Designing a nanobody against Limnobacter thermostable hemolysin

The target is thermostable hemolysin from Limnobacter: MKPFQYHTRQQPTGSLPVIQEPCAEAKIRQFIADTFQHHYGATIESYCDRLIGVCSPQGSMLAAAGYNLAEDGPLFLEQYLDMPLEQQIQQQLGLEIARSEIAEVGNLAALQAGGARMLIEMMTQRLHQEGRRWVAFTATKSLINSFHRMGLSPVILAPAKPERVKNPKAWGSYYQQNPHVAIGDIQLGHARLGGQQ

The starting nanobody, numbered sequentially along its chain: EVQLVESGGGLVQAGGSLRLSCAASGSTTDPFESRWYRQAPGKQRELVASIWSSGFINYVDSVKGRFTISRDNAENTLYLQMNSLKPEDTAVYYCWDFYLDGGRRKYWGQGTQVTVSS

A model of the two together, with the target as the first chain:
């Protein structure tokens, strides 16, 4: 499995190579922080355990995201739930899944139109490469609509209410976008995004 | 910096009881999840019980009905009440706290020995 790059068949909207280097994390963190400040007036108080960025051929960062593995501990989005995510999924969908199958995606940042597709493709490929089956995230209506335009149908589990977190004002206007906790099937998403080798 | 110190371990006869404590210092907030783990000689560390800030509790099957996890947030202390102890419960018991404020921060205690004699 090749590190840091993912190569797919050509898509109508481009997938760019993901390049990671020893000092790339600081650039990724700064890009995420700047993007959240610009869009929401938000201050990033924490980053996901693992960060990746998408750069143009000229080296400019275009999009970034982070992910956490549920087997490593509680997910940020579990603050919005009354039970562990796998129990919520079992209750709502009847699926018995292990925490080792689940990844959370957060710190989603993009500068341009089409950035949502780029992030979805980037994270889907990375998580598929790591053998994860389920992705969980919080999403605004706009992001959910982007999934639908790509032929993907994430499952909505719960609203992401600001009273569930300790410092909601650090998120600026984010909660005005009425975000929700959602999950998606990584294997199905990988196949539908044209993820043939 | 959060520090976790376990106490209450020791030697007990089969069928007996022990109460483990894990005192947290250096924290200004409550953990989102707390866990007890145990590790017997030559075995991998295994989850025993967990308690979430929401009140959700989970146990490994081998201890259900015998062990009770609880937390006193005012005292920053996690407990494990162990009843009907068996020789197979012999292990070093570790507490583990996970915080979601100010980042994803996890902390381990040093462990406390529990020995159950037949």
């Amino acid at each position: 499995m090749k590190p840091f790059q993912y190569h797919t068949r050509q898509q109508p909207t481009g997938s760019l190579p993901v390049i990671q280097e020893p000092c790339a994390e600081a650039k990724i963190r700064q890009f995420i922080a700047d993007t959240f400040q610009h869009h929401y007036g938000a201050t990033i108080e924490s980053y996901c355990d693992r960060l990746i960025g998408v750069c143009s051929p000229q080296g400019s960062m275009l999009a970034a995201a982070g992910y956490n593995l549920a087997e490593d501990g509680p997910l940020f989005l579990e603050q919005y739930l009354d039970m562990p995510l796998e129990q919520q999924i079992q209750q709502q969908l009847g699926l018995e899944i292990a925490r080792s199958e689940i990844a959370e995606v957060g710190n989603l940042a993009a500068l341009q139109a089409g950035g949502a597709r780029m992030l979805i493709e980037m994270m889907t490929q990375r998580l598929h490469q790591e053998g994860r089956r389920w992705v969980a995230f919080t999403a605004t209506k706009s992001l959910i609509n982007s999934f639908h335009r790509m032929g993907l149908s994430p499952v909505i589990l719960a609203p992401a209410k600001p009273e569930r977190v300790k410092n909601p004002k650090a998120w600026g206007s984010y909660y005005q976008q009425n975000p929700h906790v959602a999950i998606g099937d990584i294997q199905l998403g990988h196949a539908r995004l044209g993820g043939q080798q | 910096e959060v520090q976790l110190v376990e106490s209450g371990g020791g030697l007990v006869q089969a069928g007996g009881s022990l109460r483990l404590s894990c005192a947290a210092s250096g924290s200004t907030t409550d953990p989102f999840e707390s866990r007890w783990y145990r590790q017997a000689p030559g075995k991998q560390r295994e989850l025993v019980a967990s308690i979430w800030s929401s009140g959700f509790i989970n146990y490994v099957d081998s201890v259900k009905g015998r062990f009770t996890i609880s937390r006193d947030n005012a005292e920053n202390t996690l407990y494990l009440q162990m009843n009907s102890l068996k020789p197979e419960d012999t292990a070093v018991y570790y507490c583990w706290d996970f915080y979601l404020d100010g980042g994803r921060r996890k902390y381990w205690g040093q462990g406390t020995q529990v020995t159950v004699s037949s």

All structures and binding effects described here are inferred by computation, and none is measured.

Step 1. The replacements T29I in CDR1 and R104Y in CDR3 together score far below the starting design, which remains the incumbent. Binder Arg104 forms a salt bridge with target Asp49 and hydrogen bonds to Asn68 and the Pro74 backbone, whereas tyrosine keeps only a bond to Asn68. Isoleucine also loses Thr29's faint contact with target Lys166. Losing the arginine network is probably the larger cost, though the pairing prevents a firm assignment.

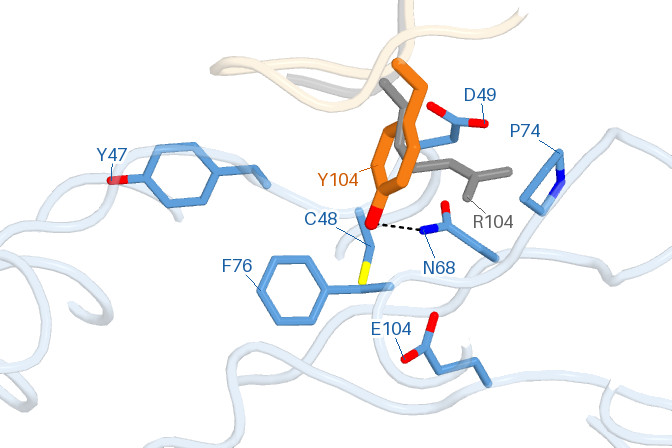
R104Y near target Asp49, Asn68 and Pro74, with the old side chain gray, the new one orange and target residues blue. Dashes in these pictures mark polar contacts in a single prediction; some don't hold up in repeat predictions, and the text doesn't count them.

Step 2. F32Y in CDR1, with G103N in CDR3, scores below the incumbent. Phe32 rests against target Pro74, Glu78 and Gln79. Tyrosine gives up the Glu78 packing but hydrogen bonds to the backbones of Glu78 and Gln79, while binder position 103 only grazes the target before and after. Extra hydrogen bonds need not pay, since polar groups must shed water to form them.

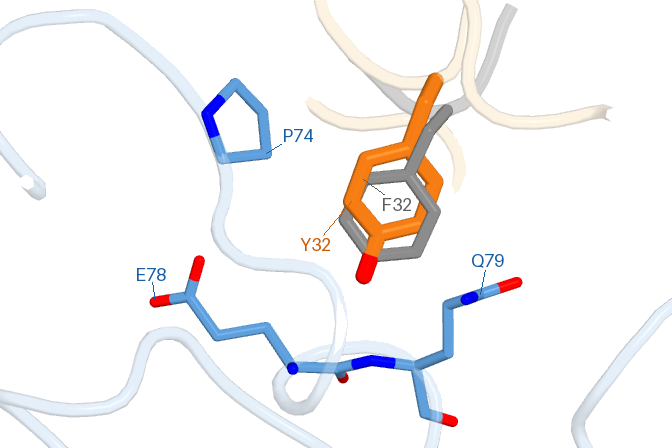
F32Y beside target Pro74, Glu78 and Gln79.

Step 3. L100V in CDR3 scores about level with the incumbent and is not kept. Leucine touches target Phe76 and Gln79, and the shorter valine reaches only Gln79. Elsewhere, binder Lys106 gains a hydrogen bond to the backbone of target Asp72, perhaps offsetting the loss.

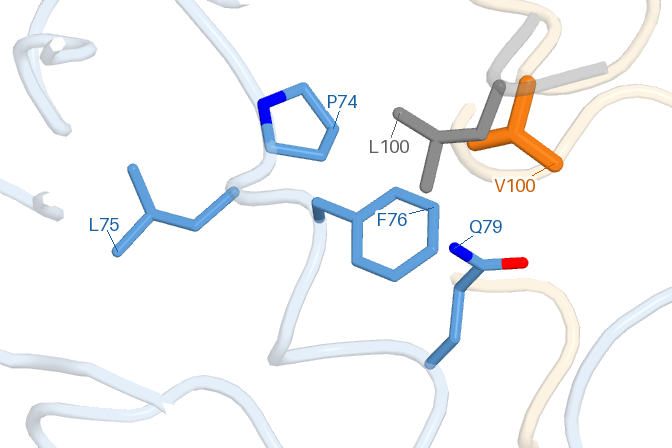
L100V with target Pro74, Leu75, Phe76 and Gln79.

Step 4. With F98Y in CDR3, the design scores far below the incumbent. Both rings lie against target Gly73 and Pro74, and tyrosine adds a hydrogen bond to the Pro74 backbone. The contacts do not explain the drop, though burying a hydroxyl here may be costly.

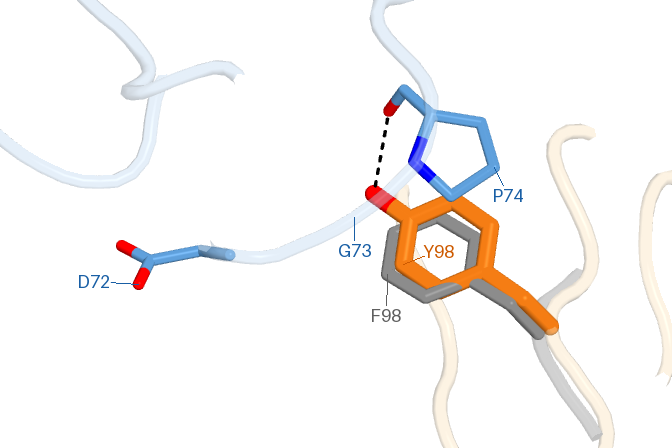
F98Y beside target Asp72, Gly73 and Pro74.

Step 5. F32Y returns, now with G102A in CDR3, and the pair scores below the incumbent. Tyr32 makes the same exchange of contacts as in step 2. Alanine brushes target Glu45 and Ser46, where glycine brushes only Glu45. Two losses sharing Tyr32 cast suspicion on it, but each also removes a flexible loop glycine.

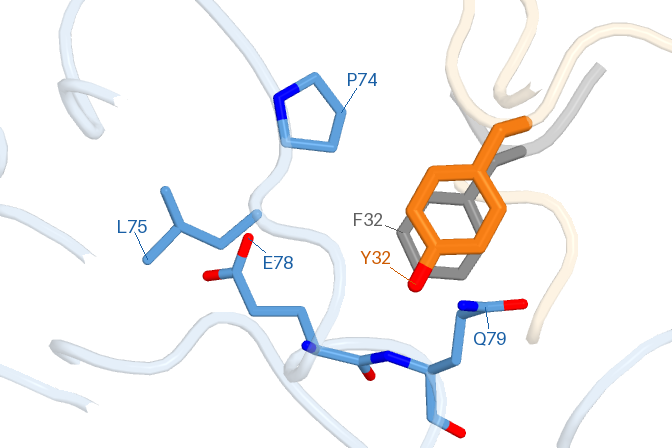
F32Y with target Pro74, Leu75, Glu78 and Gln79.

Step 6. W52D in CDR2 scores far below the incumbent. Tryptophan spreads its broad ring over target Glu78 and Pro84, and with aspartate the nanobody cannot be placed reliably. A plausible reading is that the replacement removes a large packing surface and brings a negative charge toward the acidic Glu78.

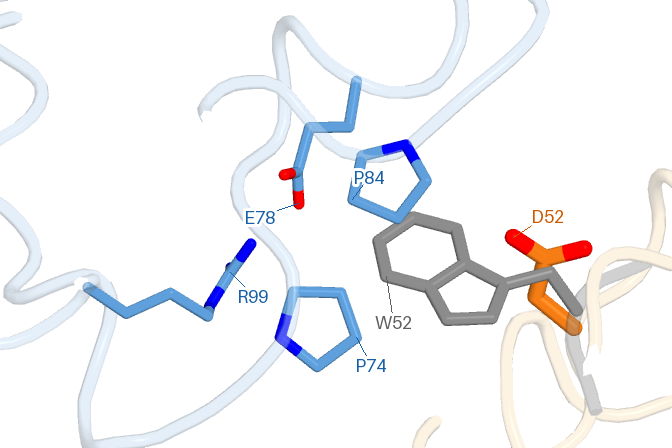
W52D with target Pro74, Glu78, Pro84 and Arg99.

Step 7. Another CDR2 replacement, F56M, scores below the incumbent. Phenylalanine contacts target Pro84 and Gln87, while methionine retains only Pro84. A flexible hydrophobic chain seems to cover this patch less well than a flat ring.

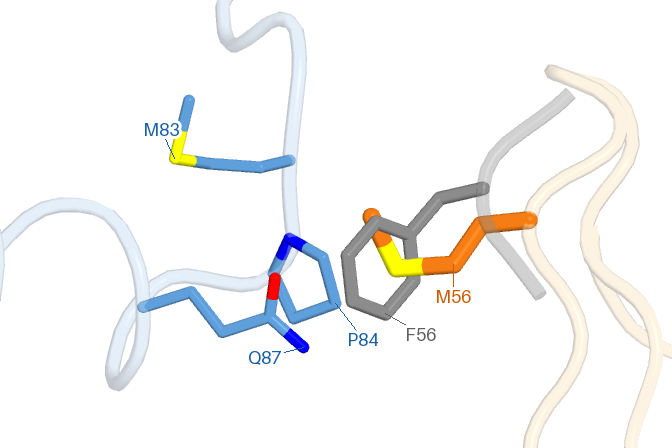
F56M near target Met83, Pro84 and Gln87.

Step 8. The design carrying E33Y in CDR1 scores far below the incumbent. Glutamate and tyrosine both sit against target Pro74, so the contacts leave the result unexplained. Either the added bulk or the lost charge could matter.

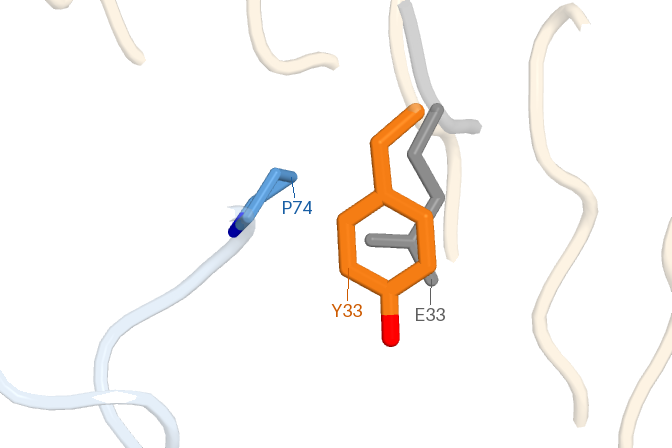
E33Y beside target Pro74.

Step 9. F32V in CDR1 scores above the incumbent and takes its place. Valine keeps the contact with target Pro74 but lets go of Glu78 and Gln79. Binder Lys106 gains a hydrogen bond to the target's Asp72 backbone, although that bond brings no net gain in step 3. A compact nonpolar side chain may simply fit here more easily than a ring.

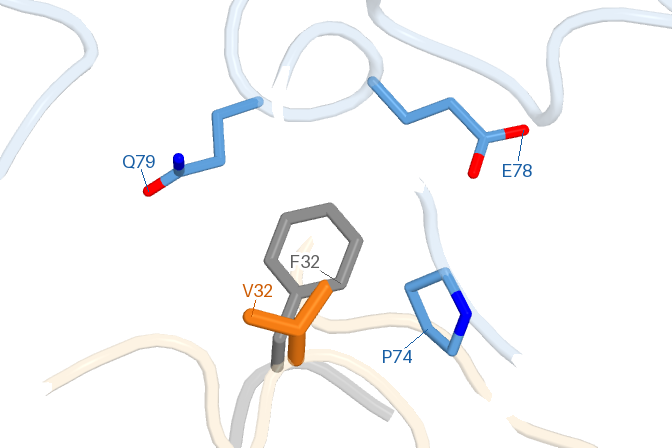
F32V with target Pro74, Glu78 and Gln79.

Step 10. Added to F32V, S53R in CDR2 scores above the incumbent and is carried forward. Serine has no lasting contact with the target, whereas the longer arginine reaches target Gln79 and hydrogen bonds to it. This probably helps by putting an idle position to use.

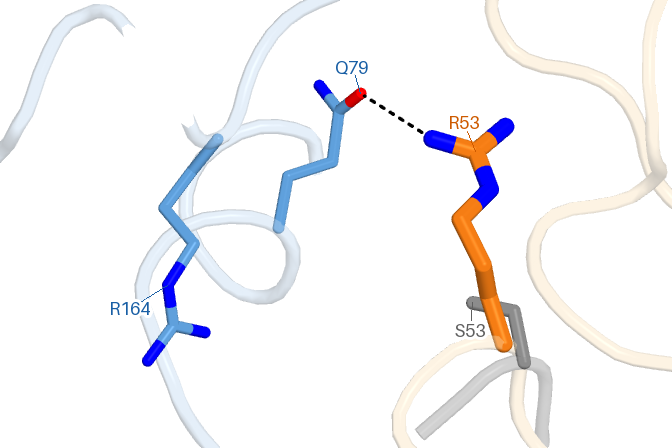
S53R with target Gln79 and Arg164.

Step 11. F56L in CDR2 scores far below the new incumbent. Phe56 now covers target Met83, Pro84 and Gln87, and leucine loses Met83. Binder Ser54 also parts from target Asp82, and binder Thr29 from target Lys166, while new packing appears at target Gly73 and Phe76. The ring may therefore help set how the whole nanobody sits.

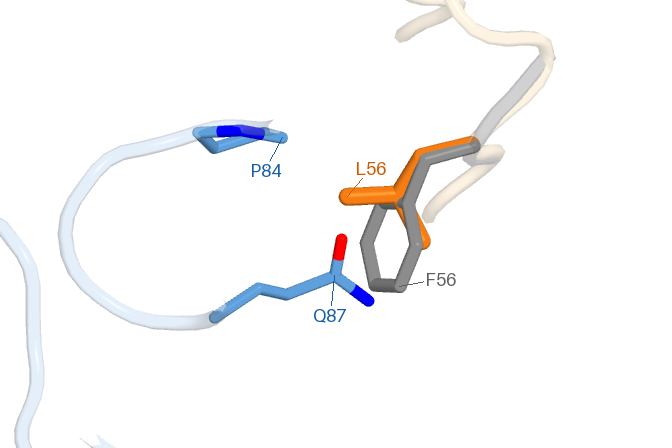
F56L near target Pro84 and Gln87, with the old binder laid onto the new pose.

Step 12. Together, V32Q in CDR1 and F56Q in CDR2 score far below the incumbent. Gln32 still meets target Pro74, but Gln56 holds only Pro84, and binder Ser54 and Arg104 lose some packing. A new salt bridge from binder Asp101 to target Lys166 does not rescue the design. Steps 7 and 11 suggest that the missing ring contributes, though Gln32 may too.

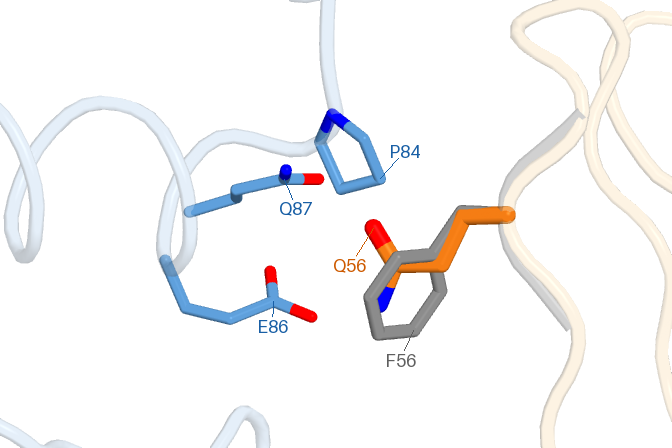
F56Q near target Pro84, Glu86 and Gln87, with the old binder superimposed on the new pose.

Step 13. L100V and G102Q, both in CDR3, score above the incumbent, and both are kept. Leu100 at this stage touches only target Gln79. Val100 touches Phe76 as well, and its backbone hydrogen bonds to target Ser46. Gln102 merely skims target Glu45 and Ser46, where glycine has no steady contact, but binder Gly103 gains a backbone-to-backbone bond with Glu45, and binder Val32 now reaches Gln79. The loop appears to settle more snugly. L100V alone is neutral in step 3, but on an earlier incumbent, so neither replacement can take sole credit.

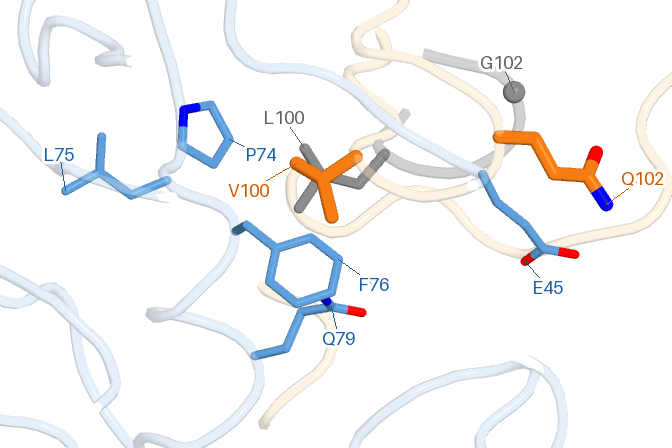
L100V and G102Q with target Glu45, Phe76 and Gln79.

Step 14. With R104Q in CDR3, the design scores far below the incumbent. The shorter, neutral glutamine keeps none of arginine's links to target Asp49, Asn68 and Pro74, and the bond from binder Gly103 to target Glu45 goes too. Binder Arg105 takes up a salt bridge with Asp49, so a nearby positive charge alone seems insufficient. This single replacement supports the reading of step 1.

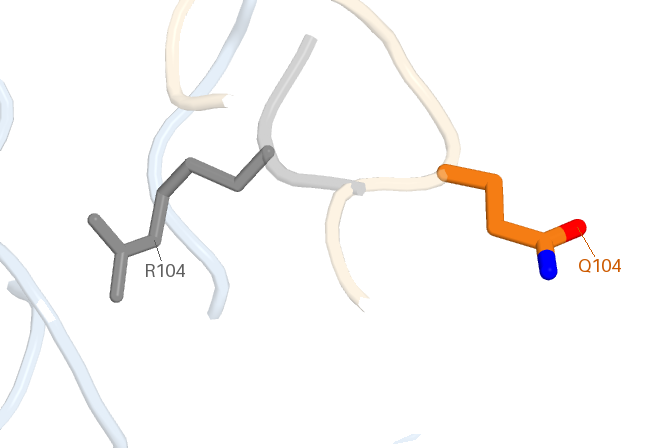
R104Q with the old binder laid onto the new pose and no target residue near enough to draw.

Step 15. E33F in CDR1, combined with G103Y in CDR3, scores far below the incumbent. Binder Glu33 lies against target Pro74, and the Gly103 backbone bonds to target Glu45 and Ser46. The variant yields no trustworthy placement from which to read new contacts. A ring at 33 also fares badly in step 8, and tyrosine at 103 may disturb a backbone shape that glycine allows.

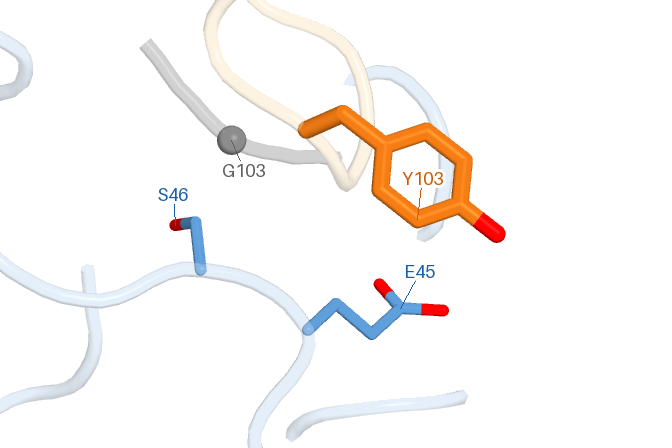
G103Y with target Glu45 and Ser46.

The best design overall comes from step 13 and carries F32V, S53R, L100V and G102Q. It scores far above the start, and its interface is predicted with confidence.

Its sequence is: EVQLVESGGGLVQAGGSLRLSCAASGSTTDPVESRWYRQAPGKQRELVASIWRSGFINYVDSVKGRFTISRDNAENTLYLQMNSLKPEDTAVYYCWDFYVDQGRRKYWGQGTQVTVSS

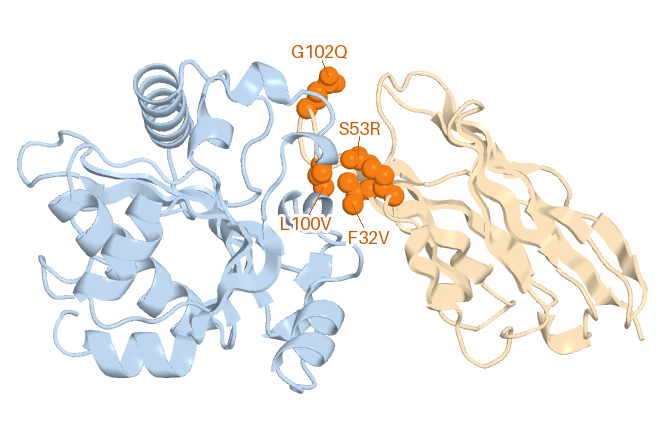
The final complex, with the target pale blue, the binder pale orange and side chains that differ from the start as orange spheres.

The predictions favor a binder that surrounds two target prolines. Around Pro74, they prefer a small nonpolar valine at binder position 32, glutamate at 33 and phenylalanine at 98. At Pro84, they prefer the aromatic faces of binder Trp52 and Phe56. For polar contacts, they favor arginine at 104, reaching target Asp49, Asn68 and the Pro74 backbone, and arginine at 53, reaching target Gln79. In CDR3, Val100 and Gln102 together, with Gly103 retained, suit backbone bonding to target Glu45 and Ser46.

Predicted binding suffers when binder Arg104, Trp52 or Phe56 is replaced, or when tyrosine enters at 33 or 98. Tyrosine or glutamine at 32 and larger residues at 103 also look worth avoiding, though that evidence comes only from paired replacements.